# Substitutions in a minibinder against a bacterial cyclic nucleotide-binding protein

A methionine on one of the target's helices lies at the heart of this site, among hydrophobic side chains bordered by arginines. The target is a bacterial cyclic nucleotide-binding protein, or one domain of it, and the binder has 77 residues. All structures and changes in binding described here are predictions, not measurements.

Target sequence: MKQSIEALQGTAAFAGISEDALRFLLERSHVITVPRGHVFFRERDHGDTLFLLEEGAVEIFKTRDGIRRDVGALSEGDCFGEMALLSITDRSATVMATEPCVCLELSNRALFALYERDVGQFALVVMNLGREVCRRLRDLNEVLLSQAVAQAYAGLGEDAPPIPQGPIDAS

Starting binder: DSEEDALKLLRKINFKKLSPEEKVHLIIYMVVAIAVSPDAYDELKELIDSGASPSEIIDYARDTFEENGVDLDDLFY

Structure prediction before any mutation:
Amino acid sequence: MKQSIEALQGTAAFAGISEDALRFLLERSHVITVPRGHVFFRERDHGDTLFLLEEGAVEIFKTRDGIRRDVGALSEGDCFGEMALLSITDRSATVMATEPCVCLELSNRALFALYERDVGQFALVVMNLGREVCRRLRDLNEVLLSQAVAQAYAGLGEDAPPIPQGPIDAS
Amino acid sequence: DSEEDALKLLRKINFKKLSPEEKVHLIIYMVVAIAVSPDAYDELKELIDSGASPSEIIDYARDTFEENGVDLDDLFY
């Protein structure tokens, strides 16, 4: 219990969340342990829970036109399935364990119960997720900009200056 | 930053009539809109100050980030 609380407070989703609020959520959550290769959910599955990855790693992918497109990977401290907070219960990607995992599974109902207990703590959790969305927006924009710059340089031909590769973003 | 700006605006909104889901939509959509549009904070503030309904604020914020090319399916897993 204490170890799980300290680990949760160190994650992006629960940064700054009080110990009392975390205990409240833990009492309304489930710890699951799964082996490598476990599929937490598939794209278009129905689900109203989110997962916090306490141990292990997962990969995330989507399928478009029959082709698997890797979206990313998550590790200890990351969460997934958070669309459930928006009451969007169709999963937007497939999430699969790439090693044995220990996860905290939390329903949107438990998060909304926190709202009734402590609206300030509920708001902090949602703002932490908003912060993560902003981070993901920055990462996506950097990829799209790099691709656009590469395409522009290819269109200019042999006279184009060298394309900067992989700028470092400290944020 | 966009999070602090969203909090400033949220303090102006009467949350009593909103479902928890609507509160999440307000918070997330306002944060995203403010992050991608330089005019969003002032426009949202004017909407709120003029007495716009929560659904009007959510719709504005969603329209704003969608017009800037953001799809929520790309941001959440």

The binder meets the target through its first two helices and its C-terminal loop. Each candidate is made from, and compared with, the incumbent, the best design so far.

## S2I

Problem: Binder Ser2, in the first helix, only grazes target Cys134. What does isoleucine do here?

Solution: The candidate scores level with the starting design, which remains the incumbent. Ile2 rests against Cys134, apparently too small a gain to matter.

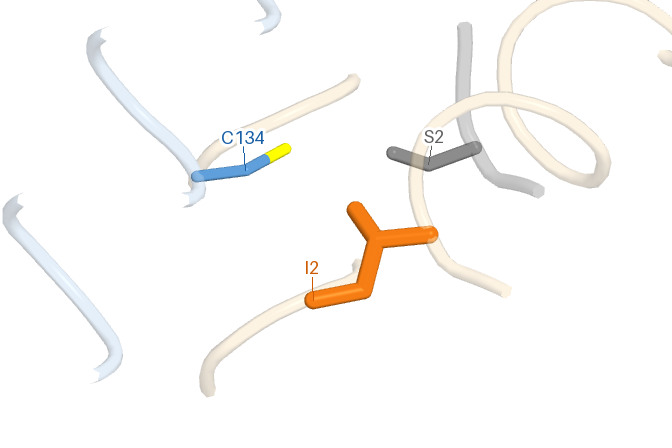
S2I beside target Cys134, with the old side chain in gray, the new one in orange and target residues in blue. Here and below, any dashes link polar atoms that lie close in one sampled model; only those that persist from model to model count as bonds in the text.

## V24S

Problem: Binder Val24, in the second helix, touches target Leu85, Leu86, Phe112, Phe122 and Val126. How does serine fare?

Solution: Predicted binding holds steady, and the incumbent stays. Ser24 keeps the Val126 contact and hydrogen-bonds to the Leu85 backbone, which may offset the lost packing.

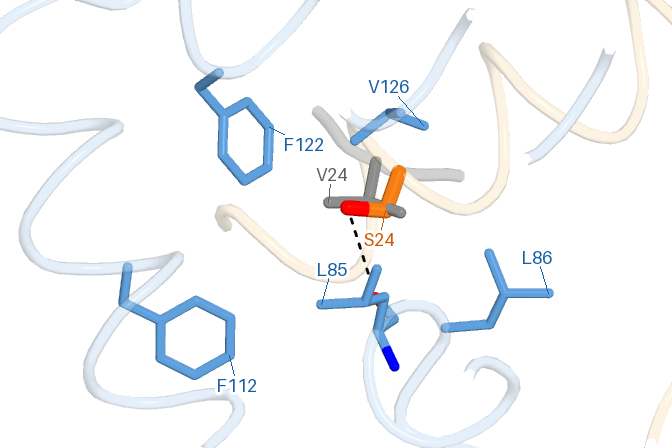
V24S among target Leu85, Leu86, Phe112, Phe122 and Val126.

## A35E

Problem: Binder Ala35, further along that helix, hardly reaches target Cys134. What follows from glutamate?

Solution: This better predicted binder becomes the incumbent. Glu35 lies along Cys134, Leu137 and Arg138 and forms a salt bridge with the arginine. Its length and negative charge probably both suit this edge of the site.

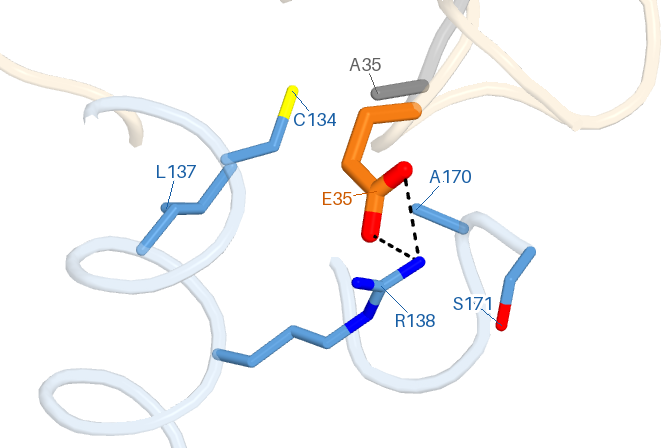
A35E with target Cys134, Leu137 and Arg138.

## Y77I

Problem: The binder's last residue, Tyr77, contacts target Ile60, Val71, Leu74 and Arg136. Can isoleucine take its place?

Solution: The candidate scores below the incumbent and is dropped. Ile77 keeps Ile60 and finds Phe80 but leaves the other partners, and binder Glu3 loses its salt bridge to target Arg131. In this background, the new packing seems not to repay the losses.

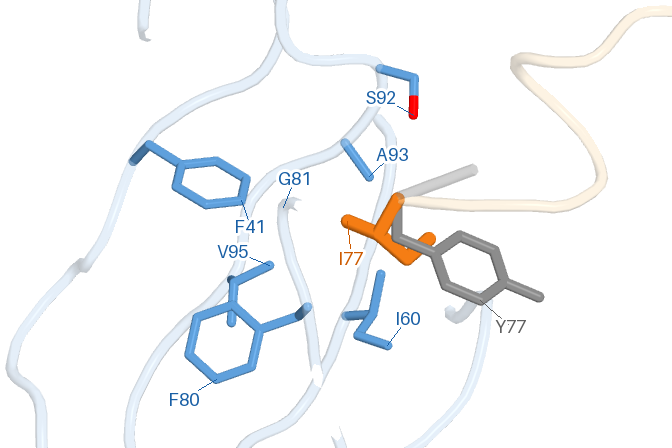
Y77I near target Phe41, Ile60 and Phe80.

## F76M

Problem: Binder Phe76, in the terminal loop, sits against target Glu82, Met83, Leu86 and Val133, and its backbone hydrogen-bonds to Ser92. How does methionine compare?

Solution: It scores above the incumbent and is carried forward. Met76 has the same packing partners without the hydrogen bond, so the contacts do not explain the gain. A flexible chain may fit more comfortably than a ring.

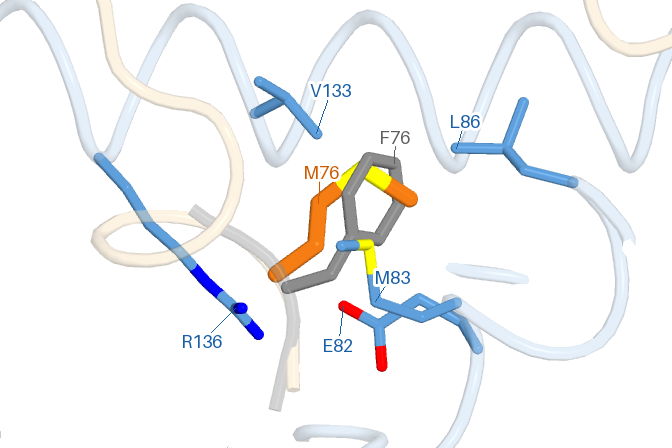
F76M among target Glu82, Met83, Leu86 and Val133.

## V36N

Problem: Binder Val36, in the second helix, leans on target Leu137. What happens with asparagine?

Solution: The result is a much poorer predicted binder, and it is discarded. Asn36 scarcely meets Leu137, and a polar amide is probably a poor cover for that hydrophobic side chain.

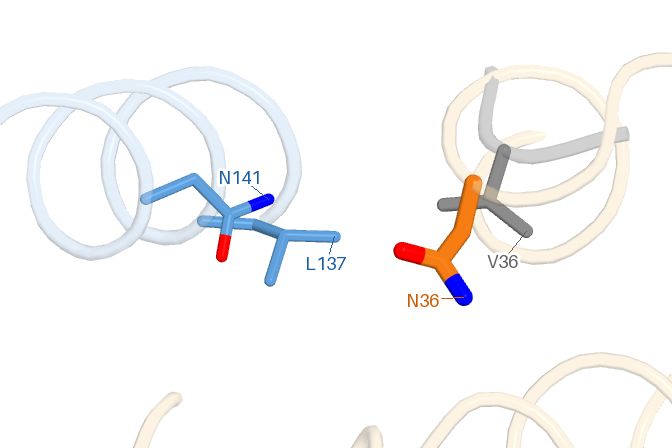
V36N near target Leu137 and Asn141.

## V24F

Problem: Binder Val24 now touches target Leu85, Leu86, Phe122 and Val126. What does phenylalanine bring?

Solution: The candidate scores below the incumbent, so valine stays. Phe24 trades Phe122 for Leu129. Since serine is tolerated, the likely trouble is too much bulk.

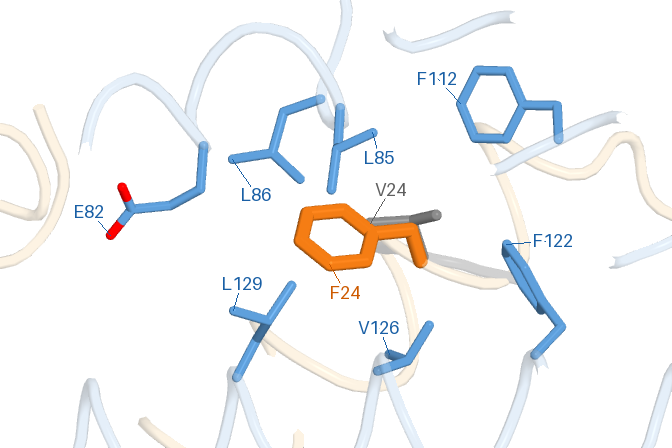
V24F among target Leu85, Leu86, Phe122, Val126 and Leu129.

## K23W

Problem: Binder Lys23, early in the second helix, lies against target Tyr115 and Val119. How does tryptophan do?

Solution: It gives a better predicted binder and is kept. Trp23 contacts Tyr115, Phe122 and Ala123. A broad ring plausibly suits this aromatic, nonpolar patch better than a charged chain.

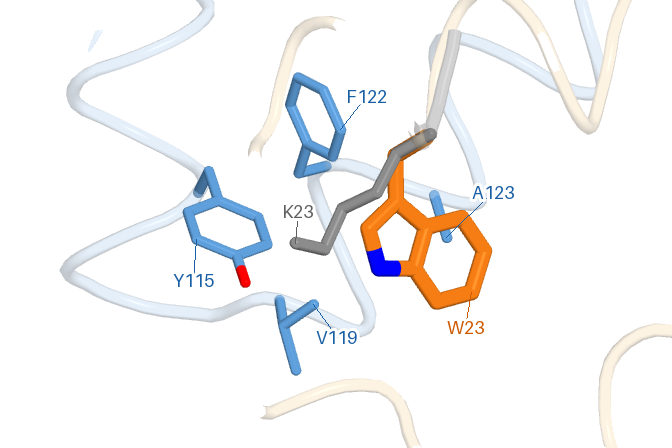
K23W with target Tyr115, Val119, Phe122 and Ala123.

## E3F

Problem: Binder Glu3, in the first helix, touches target Met127 and forms a salt bridge with Arg131. What does phenylalanine change?

Solution: This poorer predicted binder is set aside. Phe3 lies against both residues but cannot pair with the charge, and binder Val31 slips off Met127. Together these losses may outweigh the ring's packing.

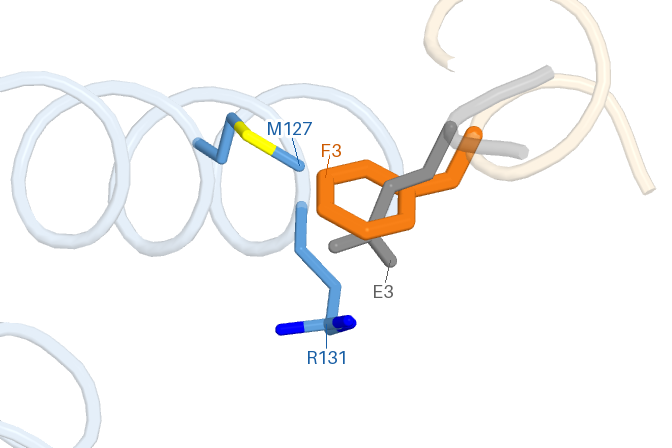
E3F beside target Met127 and Arg131.

## V32L

Problem: Binder Val32, in the second helix, just brushes target Val133 and Cys134. Does leucine make a difference?

Solution: The candidate scores about the same, leaving the incumbent in place. Leu32 reaches Val133 while binder Glu3 loses its salt bridge, and the two effects may cancel.

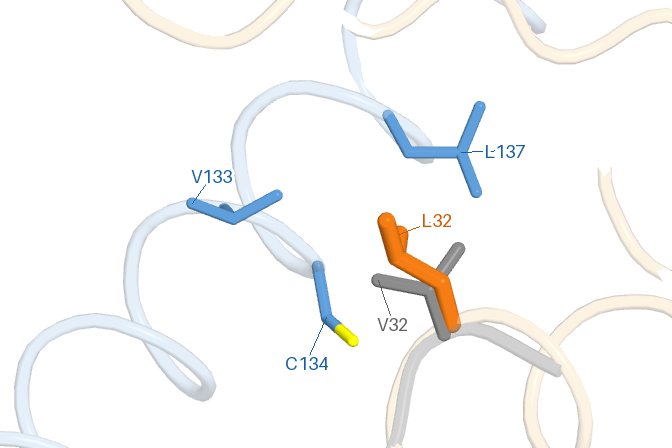
V32L near target Val133, Cys134 and Leu137.

## E3F/E21R/V31L/Y77I

Problem: Binder Glu3 and Tyr77 have the partners described above. In the second helix, Glu21 hydrogen-bonds to target Ser87, and Val31 touches Met127 and Cys134. How do these four substitutions fare together?

Solution: The combination scores above the incumbent, and all four are carried forward. On the target, Phe3 meets Met127 and Arg131, Arg21 keeps the Ser87 bond and adds Phe112, Leu31 covers Met127 and Gly130, and Ile77 contacts Phe41, Ile60 and Phe80. Binder Leu10 also reaches Met127, so fuller packing there may help. E3F and Y77I each scored lower alone, and no single substitution can be credited.

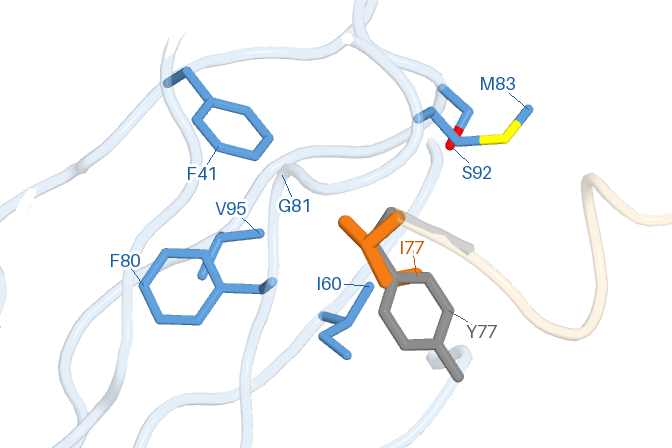
Y77I, one of this set, near target Phe41, Ile60 and Phe80.

## H25K

Problem: Binder His25, in the second helix, touches target Leu86 and hydrogen-bonds to its backbone. What does lysine do?

Solution: Predicted binding is essentially unchanged, and histidine stays. Lys25 keeps the packing without the bond, which suggests that the bond contributes little.

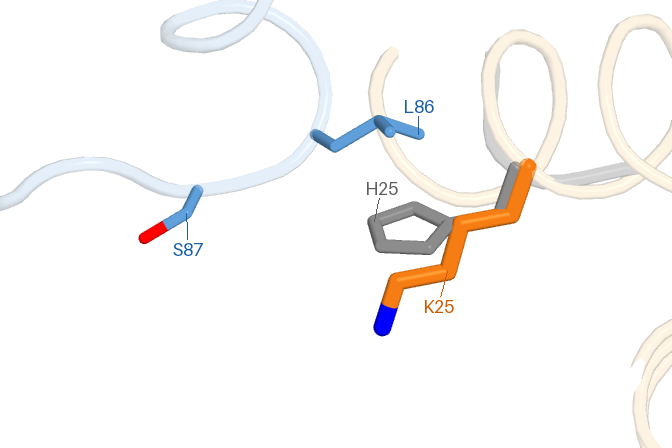
H25K beside target Leu86 and Ser87.

## L10I/R21Q/E35Q/L72R

Problem: Binder Leu10 touches target Met127, Arg21 meets Ser87 and Phe112, Glu35 meets Cys134 and Arg138, and Leu72, in the terminal loop, skims Leu86 and Val133. What comes of replacing them all?

Solution: The candidate scores far below the incumbent and is dropped. Ile10 holds Met127, but Gln21 loses the Ser87 bond, Gln35 loses the Arg138 salt bridge, and Arg72 finds no lasting partner. Binder Val36 also leaves Leu137. Any of these could contribute.

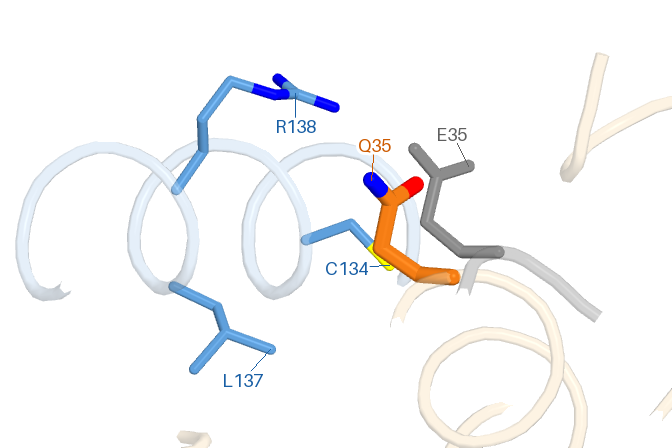
E35Q, one of this set, with target Cys134, Leu137 and Arg138.

## V24A

Problem: In this incumbent, binder Val24 contacts target Leu85, Leu86 and Val126. How does alanine compare?

Solution: The two score about equally, so valine remains. Ala24 touches only Leu85, while binder Arg21 gains hydrogen bonds to the backbone of Leu85 and Leu86, perhaps compensating. Again a small residue is tolerated.

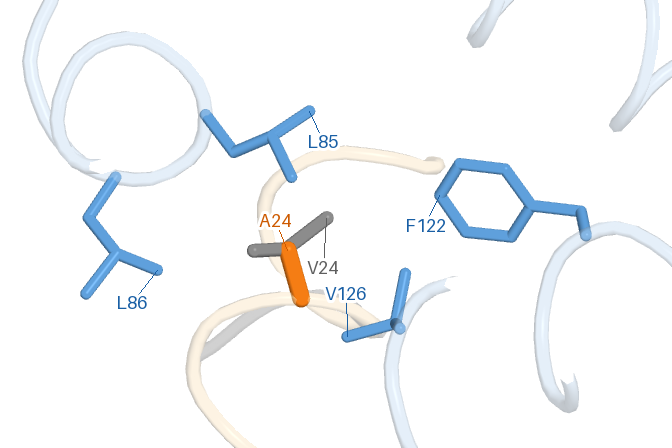
V24A among target Leu85, Leu86, Phe122 and Val126.

## R21D/V24M/E35R/I77N

Problem: Binder Arg21 meets target Ser87 and Phe112, Val24 the patch around Leu85, Glu35 Cys134 and Arg138, and Ile77 Phe41, Ile60 and Phe80. What do these replacements do?

Solution: They give a much poorer predicted binder, which is discarded. No reliable binding arrangement emerges, so new contacts cannot be assigned. Charge repulsion between Arg35 and target Arg138, or polar Asn77 in a hydrophobic spot, might contribute.

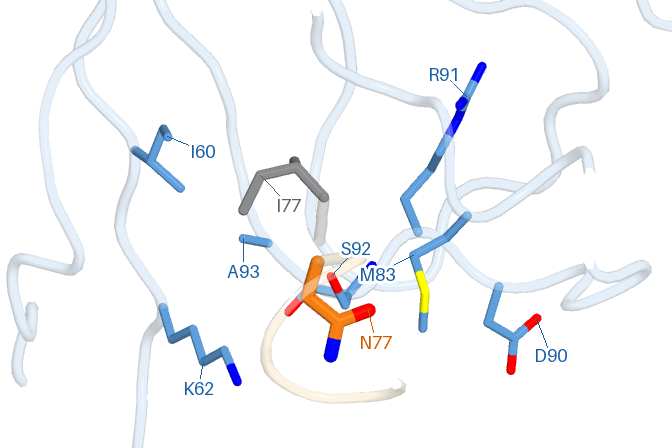
I77N, with the candidate overlaid on the earlier design's pose, near target Ile60, Lys62, Met83 and Ser92.

## L10Y/R21M/I28S/Y29G

Problem: Binder Leu10 touches target Met127 and Arg21 meets Ser87 and Phe112, while mid-helix Ile28 and Tyr29 rest on Val126 and Leu86 respectively. How does this set fare?

Solution: It scores far below the incumbent and is not kept. Tyr10 shifts to Ala123, Met21 touches Ile88 and Phe112 without the Ser87 bond, and Ser28 and Gly29 make no stable contact. Binder His25 also leaves Leu86. Lost central packing is a likely cause, and glycine may weaken the helix, but the effects cannot be separated.

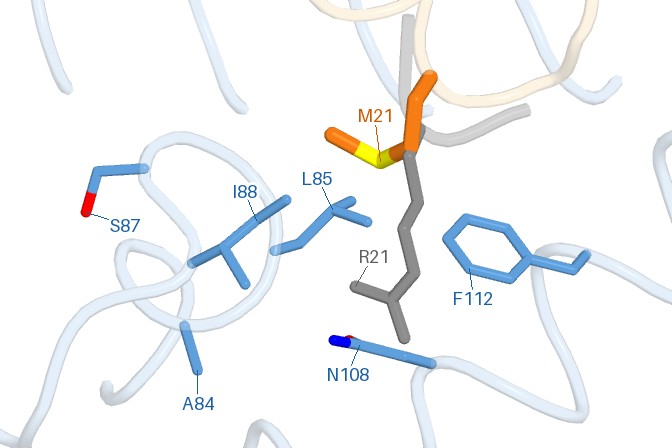
R21M, one of this set, near target Ser87, Ile88 and Phe112.

## S55D

Problem: Binder Ser55, in the fourth helix, has no lasting contact with the target. Does aspartate matter here?

Solution: The candidate scores on a par with the incumbent, which stays. Asp55 also makes no steady contact, probably lying too far away to count.

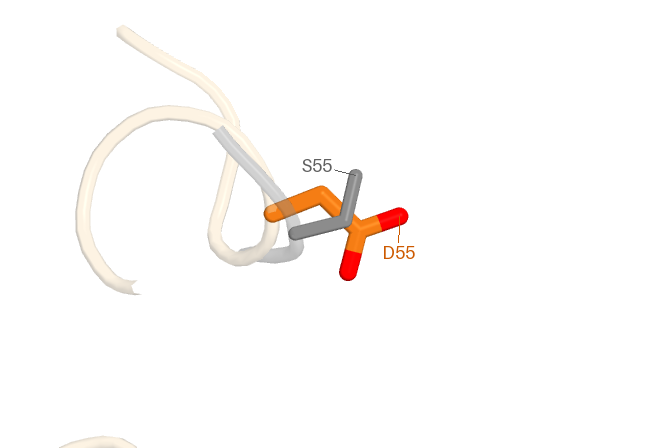
S55D, with no target residue close enough to be drawn.

## What this target wants from a binder

The best design carries E3F/E21R/K23W/V31L/A35E/F76M/Y77I. It is a far better predicted binder than the starting design, with a confidently modelled interface.

Final binder: DSFEDALKLLRKINFKKLSPREWVHLIIYMLVAIEVSPDAYDELKELIDSGASPSEIIDYARDTFEENGVDLDDLMI

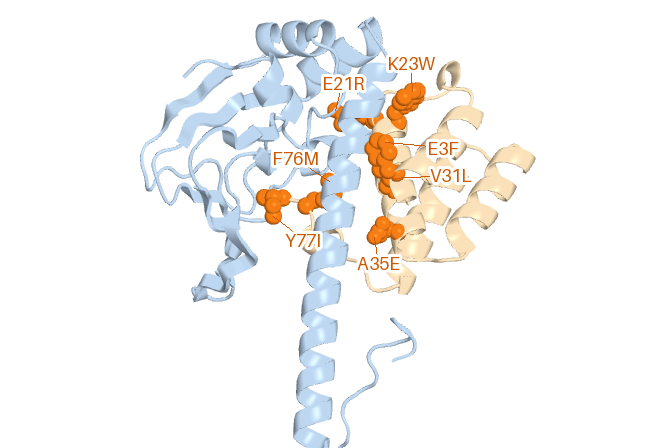
The final complex, with the target in pale blue, the binder in pale orange and side chains that differ from the start as orange spheres.

The predictions favor broad hydrophobic cover of the target's helices. Binder Phe3, Leu7, Leu10, Ile27 and Leu31 surround target Met127, while Val24, Ile27 and Ile28 cover Val126. In the binder's terminal loop, Leu75 meets target Val133 and Leu137, and Ile77 meets Phe41, Ile60 and Phe80.

Single substitutions give the clearest predicted preferences: tryptophan at binder position 23 beside target Tyr115, glutamate at 35 facing Arg138, hydrophobic valine at 36 against Leu137, and methionine over phenylalanine at 76. Position 24 accepts valine or something smaller, and the changes tried at 2, 25, 32 and 55 make little difference.

The predictions argue against a bulky ring at 24, a polar amide at 36, and E3F or Y77I alone. Less certainly, because the evidence comes from combinations, they discourage removing the negative charge at 35 or stripping back the side chains at 28 and 29.